The target was a TonB family protein from Nitrospirota.

Target sequence: MEDDDVDMLPEVHVHGLRLHAGQQRRPIPLRMPLPTIPPSLRGEPLDAWMRVRFLVKATGEATMVVLEPTDHRELTLAAVDVLERWTFLPQMDGDTPVDGELTVKIHFRTP

Starting nanobody, numbered sequentially like the target: QVQLVESGGGLVQAGGSLRLSCAASGSIFNIVAMGWYRQAPGKERELVAAIYRDGDTDYADSVKGRFTISRDNAKNTVYLQMNSLKPEDTAVYYCNFKKRSESGNIISSEHYWGKGTPVTVSS

This is the structural model for those sequences.
Amino acid sequence: MEDDDVDMLPEVHVHGLRLHAGQQRRPIPLRMPLPTIPPSLRGEPLDAWMRVRFLVKATGEATMVVLEPTDHRELTLAAVDVLERWTFLPQMDGDTPVDGELTVKIHFRTP
Amino acid sequence: QVQLVESGGGLVQAGGSLRLSCAASGSIFNIVAMGWYRQAPGKERELVAAIYRDGDTDYADSVKGRFTISRDNAKNTVYLQMNSLKPEDTAVYYCNFKKRSESGNIISSEHYWGKGTPVTVSS
Repeated sequence: MEDDDVDMLPEVHVHGLRLHAGQQRRPIPLRMPLPTIPPSLRGEPLDAWMRVRFLVKATGEATMVVLEPTDHRELTLAAVDVLERWTFLPQMDGDTPVDGELTVKIHFRTP
Repeated sequence: QVQLVESGGGLVQAGGSLRLSCAASGSIFNIVAMGWYRQAPGKERELVAAIYRDGDTDYADSVKGRFTISRDNAKNTVYLQMNSLKPEDTAVYYCNFKKRSESGNIISSEHYWGKGTPVTVSS
């Protein structure tokens, strides 16, 4: 089971996707490709964070806003290129789509 | 002010083909994605196809192998070639351009939408 053919630990983790009991439904990601760490940043240990808000309209249109970038601009921009591709089911009020939002924190880590 | 102008929709028999076009009127810069969405009555609007600034594409599973997205950057125009059409492809198809904006630490995107073009596929 050890490291011979087992994939490395994931380098990119997304937090904030879980719905809590009793909360109104939030937008649900349909397609969520994960960003990769640019090769230029793999030569040294990396431990960086960014926080992103998705504003999802009742029509399904999603606007992404970086609330807190990483301290590596190249990493932030590479991540934004991928995060802009995320798509969502809109938040629902009963059977009616409504505007909603989802905030996620993305942690980038290399050994 | 930028407006998106769609063309190419209509009525077609199952197995047929249509080519949708969408062009921006006026100047628009920093477009990071162009694409097509569709919405059938009583259903959610869904992404059909997208093409990104680097040329990468995404397709809904239901249209892979049948639909092809392409673009002409010089004309700010996106196309959707729809082949082997099925009645379940019947919907209003919406063109979408996504523009990136940056102000200080805030990076955001802005959508431009067409009015939609109806496509009806009869059996």

All structures and effects on binding described here were predicted by computer, not measured in a laboratory.

## Mutant 1: E102 and N105

The starting nanobody, serving as the template, received E102→L and N105→I in CDR3. E102 had formed a salt bridge with target R73, and N105 had rested against target P69. The mutant ranked lower and could not be placed reliably on the target. Leucine cannot pair with arginine's charge, a plausible cost, although the two replacements were not separated.

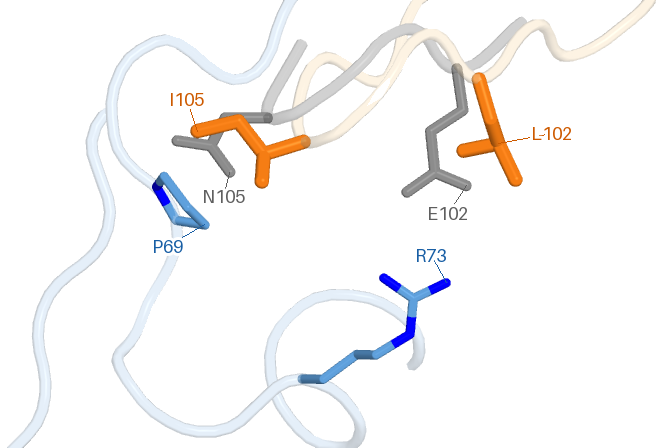
E102→L and N105→I are shown with target P69 and R73, with old side chains gray, new ones orange and target residues blue. The close-ups each come from a single predicted structure, whose polar contacts are dashed; the discussion ignores those that don't recur across predictions.

## Mutant 2: N105, S108 and S109

N105→D, S108→T and S109→F all fell in CDR3. N105 had touched target P69, S108 had lain against target V65, and S109 had made a backbone-to-backbone hydrogen bond with target M64. The result was a predicted loss, with the binding mode left uncertain. A bulky phenylalanine may have disturbed the pairing with the target's strand, but either other replacement could have contributed.

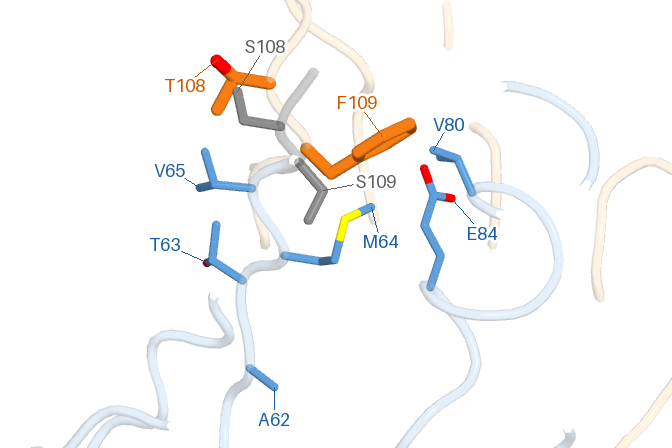
S108→T and S109→F are shown near target M64, V65, V80 and E84, with the mutant laid onto the template's pose.

## Mutant 3: Y52 and D58

In CDR2, Y52→R replaced a ring that lay against target R85, and D58→L replaced an acid that only grazed target R31. This pair scored below the template and gave no dependable model of the complex. Arginine at 52 would bring a positive charge toward target R85, so repulsion was one possible cause.

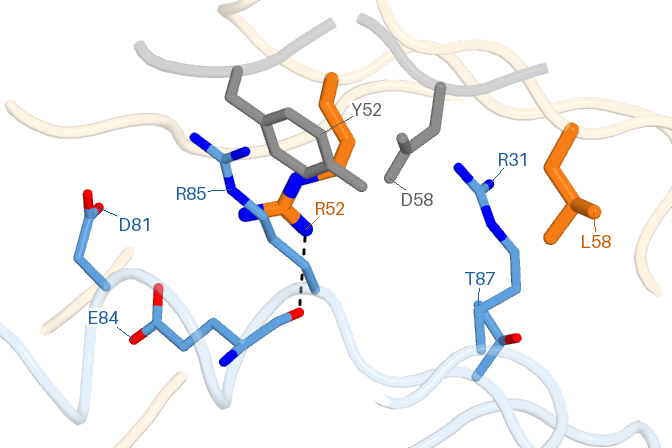
Y52→R and D58→L are shown with target R31, D81, E84, R85 and T87.

## Mutant 4: R100 and E102

R100→K and E102→Y changed charged residues in CDR3. R100 had contacted V80 and formed salt bridges with D81 and E84 on the target's helix, while E102 had paired with target R73. The mutant ranked lower, and its position on the target was unresolved. Lysine keeps the charge but lacks arginine's broad hydrogen-bonding group, and tyrosine cannot form a salt bridge. Either difference might have mattered.

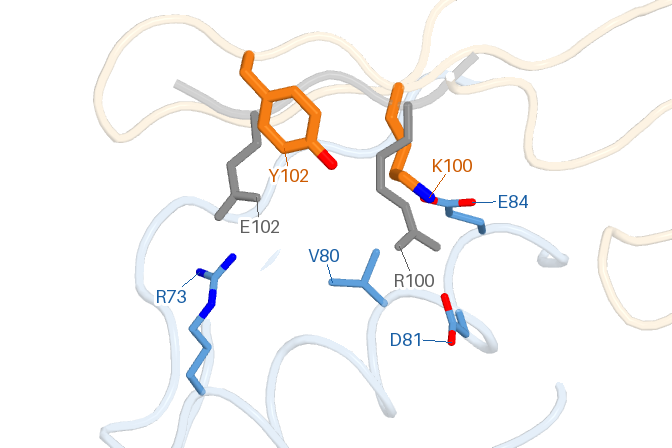
R100→K and E102→Y are shown near target R73, V80, D81 and E84, with the mutant superimposed on the template's pose.

## Mutant 5: H111

H111→N was made alone. This CDR3 histidine had leaned on target E61 and hydrogen-bonded to the backbone of target A62. The replacement was predicted to strengthen binding, and the mutant became the template.

Asparagine kept both interactions, while binder K98 lost its hydrogen bond to the backbone of target E84. The smaller amide may have fitted more comfortably beside the target's strand, though the contacts did not explain the gain.

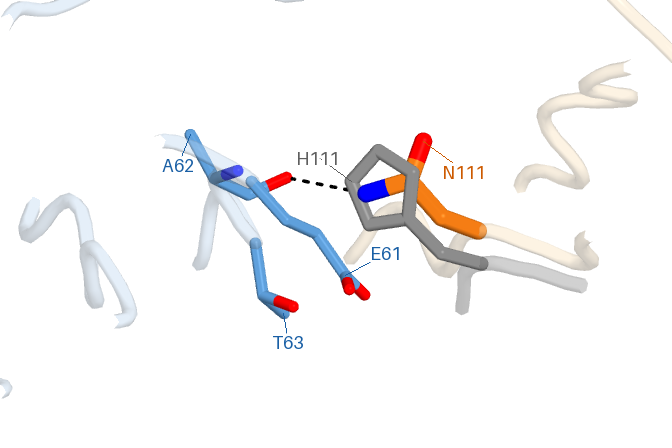
H111→N is shown beside target E61, A62 and T63.

## Mutant 6: A33 and S109

A33→T in CDR1 was combined with S109→V in CDR3. A33 had made no lasting contact, whereas S109 had bonded to the backbone of target M64 and touched target E84. The mutant scored above the template, and both replacements were carried forward.

T33 hydrogen-bonded to target E84. V109 kept the serine's contacts and also nestled against M64, as might suit a compact, branched residue that favors strands. Elsewhere, binder R53 gained a salt bridge with target D81, and binder K98 gained a salt bridge and a hydrogen bond with target E84. Binder R100 lost its salt bridge to E84, and binder I107 lost touch with target V80. Either replacement could have driven the gain.

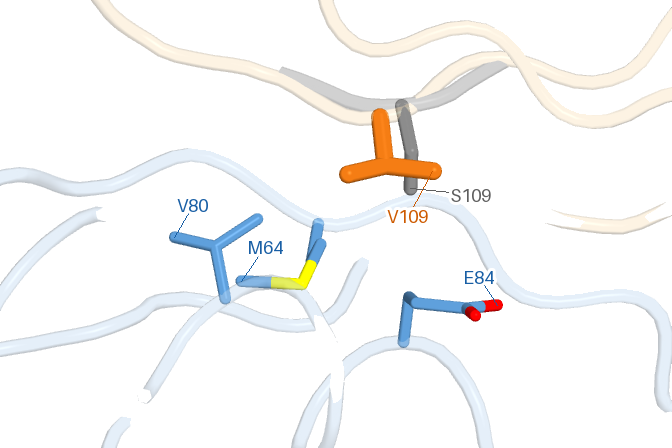
S109→V is shown with target M64, V80 and E84.

## Mutant 7: E102 and I107

E102→L was tried with I107→L. In CDR3, E102 had held target R73 in a salt bridge, and I107 had met target V66 through both a backbone hydrogen bond and side-chain packing. A large predicted loss followed.

L102 only brushed R73, while L107 preserved the V66 contacts and also reached target V80. Binder R100 came away from target L77, and binder N111 lost a hydrogen bond it had been making to target E61. The missing salt bridge was the likeliest cause, consistent with mutants 1 and 4, although E102 was never replaced alone.

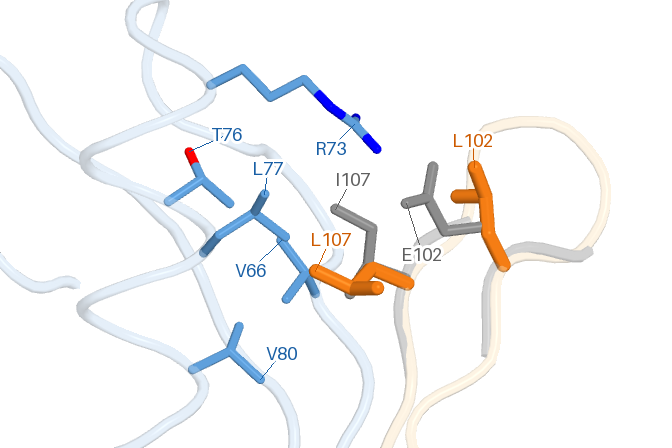
E102→L and I107→L are shown with target V66, R73, T76, L77 and V80.

## Mutant 8: R53

R53→Y replaced a CDR2 arginine that lay against target D81 and formed a salt bridge with it. The mutant ranked lower. Tyrosine found no consistent partner on the target, which suggested that this position benefited from a long, positive side chain able to reach the aspartate.

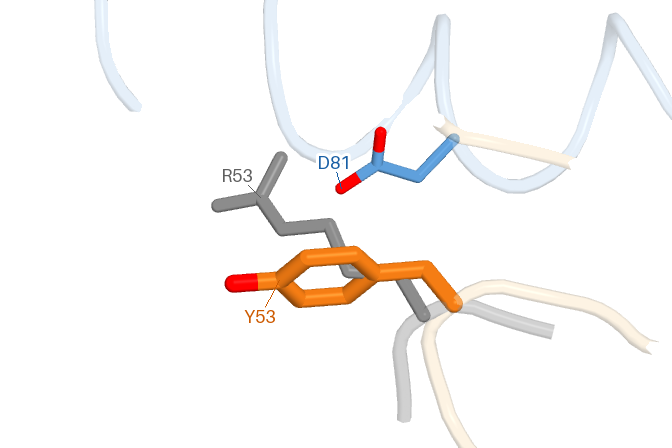
R53→Y is shown with target D81.

## Mutant 9: D58

D58→P altered a CDR2 residue that, in this template, formed a salt bridge with target R31. The ranking was essentially unchanged, and the template was retained. Proline made no stable contact, and the salt bridge from binder D56 to target R85 also disappeared. Both charge pairs therefore seemed dispensable, perhaps because exposed salt bridges compete with water.

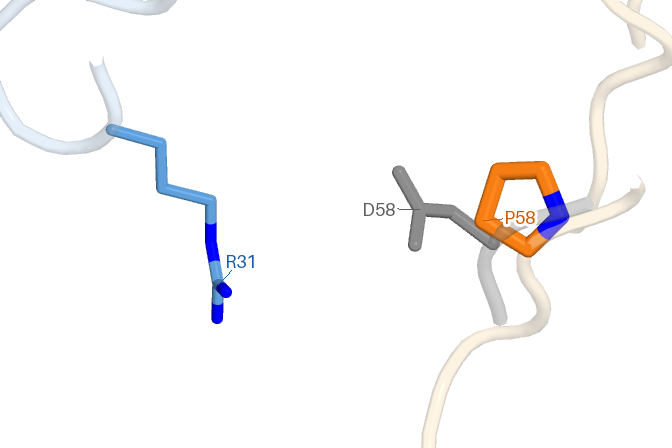
D58→P is shown with target R31.

## Mutant 10: Y52

Y52→P exchanged the CDR2 tyrosine that rested against target R85. It scored far below the template. Proline hardly reached R85, and salt bridges vanished between binder R53 and target D81 and from binder D54 and D56 to R85. An aromatic face is a good partner for arginine, and both replacements tried here removed it. Proline may also have distorted the loop that carried those charged neighbors.

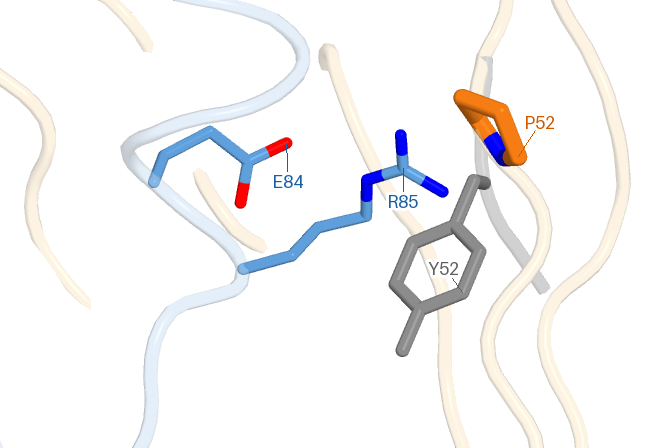
Y52→P is shown with target E84 and R85.

## Mutant 11: R100 and V109

R100→Y and V109→Y put aromatic rings into CDR3. R100 had lain across target L77 and V80, while V109 had bonded to the backbone of target M64 and touched both M64 and E84. The pair was predicted to weaken binding greatly, and no trustworthy arrangement of the complex emerged. As in mutant 2, a large ring at 109 may have been too bulky, but the loss of R100 could equally have been responsible.

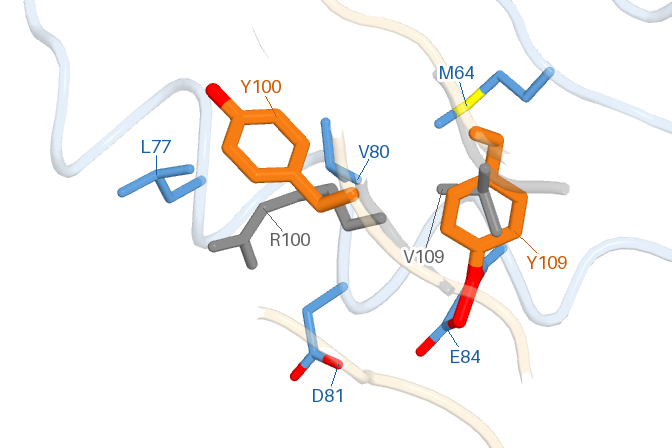
R100→Y and V109→Y are shown with target M64, L77, V80, D81 and E84.

## Mutant 12: F29, S101 and S103

F29→S in CDR1 came with S101→E and S103→Y in CDR3. None of the old residues had consistently touched the target. The outcome was a predicted gain, and the new template carried all three. The new residues also stayed clear of the target, so contacts offered no explanation. An indirect effect on loop shape was possible.

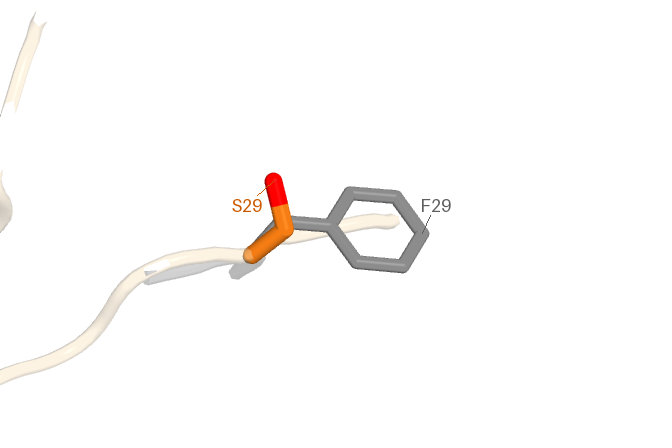
F29→S is shown with no target residue close enough to be drawn.

## Mutant 13: D56

D56→E lengthened a CDR2 acid that by then had only marginal contact with target R85. The mutant scored about level with the template and was not kept. Glutamate did form a salt bridge with R85, but apparently added little, perhaps because binder D54 already paired with that arginine.

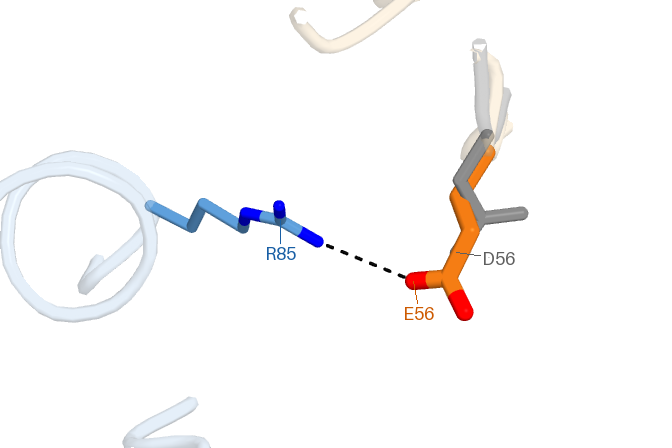
D56→E is shown with target R85.

## Mutant 14: I28 and V32

I28→T and V32→G both lay in CDR1. I28 had had no regular partner, and V32 had pressed against target E84. This mutant ranked higher and took over as the template.

T28 remained out of contact and G32 scarcely met E84, but the backbone of binder T33 gained a hydrogen bond to that glutamate. Binder K98 traded its salt bridge and hydrogen bond with E84 for simple packing. Removing the valine side chain may have let E84 approach the CDR1 backbone, though a contribution from T28 could not be excluded.

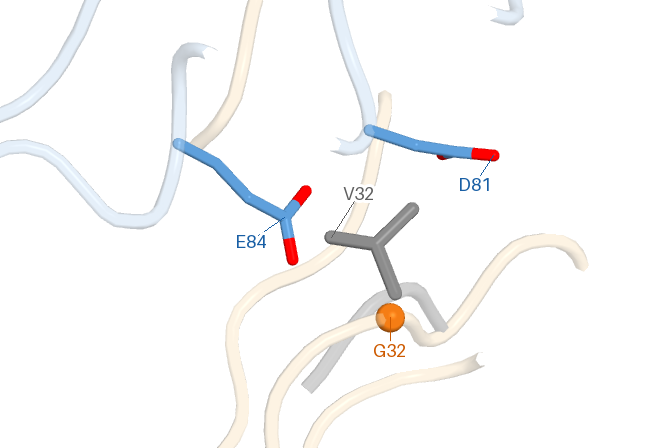
V32→G is shown with target D81 and E84.

## Mutant 15: D56

D56→T removed the charge from the CDR2 aspartate that skimmed target R85. There was no appreciable predicted change, and the template stood. Threonine touched R85 just as lightly. Together with the glutamate mutant, this suggested that neither length nor charge mattered much at 56.

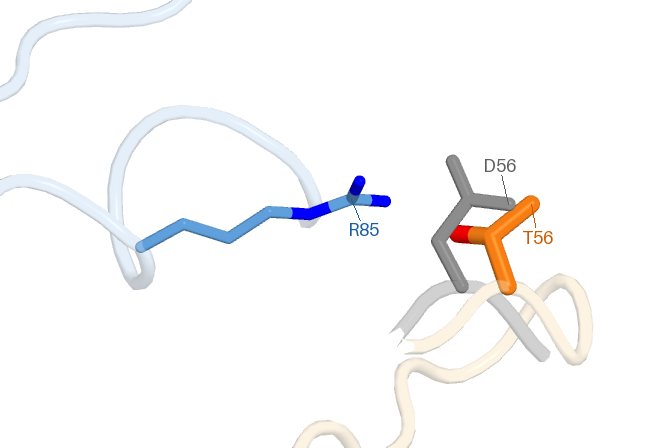
D56→T is shown with target R85.

## Mutant 16: T33, E110 and N111

T33→A and N111→H restored starting residues, alongside E110→K in CDR3. T33 had hydrogen-bonded to target E84 through both side chain and backbone, and E110 had lightly touched target T63. N111 had lain against target E61 and hydrogen-bonded to it and to the backbone of target A62. The mutant ranked far lower and was not kept.

A33 retained only the backbone bond, H111 lost the hydrogen bond to E61, and K110 remained peripheral. New links from binder D56 to target R85 and from binder K98 to the backbone of target E84 evidently did not compensate. The lost hydrogen bonds were a plausible cause, in line with mutants 5 and 6, but the charge reversal at 110 may also have hurt.

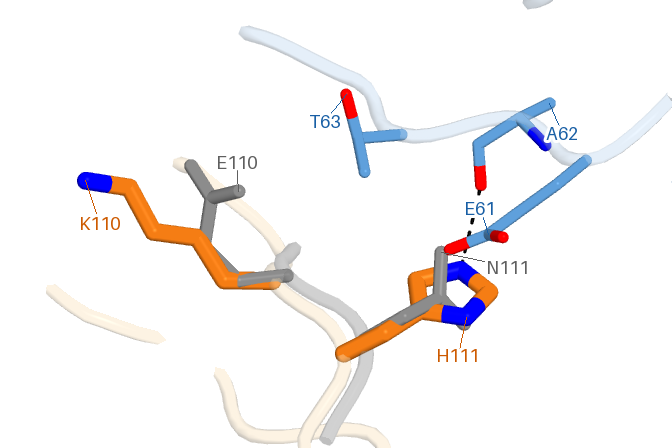
E110→K and N111→H are shown with target E61, A62 and T63.

## The resulting design and the target's preferences

Mutant 14 was the best design overall, ranking far above the start with a confidently predicted interface. It carried I28→T, F29→S, V32→G, A33→T, S101→E, S103→Y, S109→V and H111→N.

Final sequence: QVQLVESGGGLVQAGGSLRLSCAASGSTSNIGTMGWYRQAPGKERELVAAIYRDGDTDYADSVKGRFTISRDNAKNTVYLQMNSLKPEDTAVYYCNFKKREEYGNIISVENYWGKGTPVTVSS

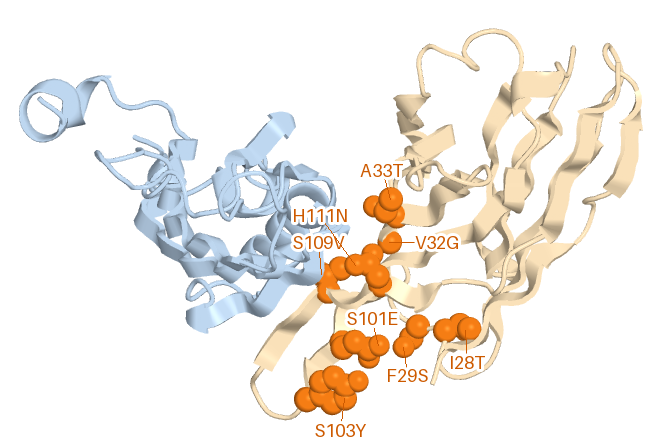
The whole final complex is shown with the target pale blue, the binder pale orange and the side chains that differ from the start as orange spheres.

Along the target's strand, the predictions favored a CDR3 that paired backbone to backbone, with I107 on target V66 and a compact valine at 109 on target M64. Binder S108 lay against target V65. Asparagine was preferred to histidine at 111, where it bonded to target E61 and A62, and the nanobody's framework W113 also held E61.

Along the target's helix, they favored complementary charges and hydrogen bonds: an acid at binder 102 for R73, arginine at 53 for D81, threonine at 33 beside glycine at 32 for E84, and tyrosine at 52 with aspartate at 54 for R85. Binder R100 covered target L77 and V80 despite sitting near the like charge of R73.

The predictions argued against proline at binder 52 and tyrosine at 53. Large rings at 109, uncharged residues at 102 and replacements of R100 also accompanied losses, though always alongside other changes. Binder positions 56 and 58 appeared tolerant, and gaining or losing a salt bridge there made little predicted difference to binding.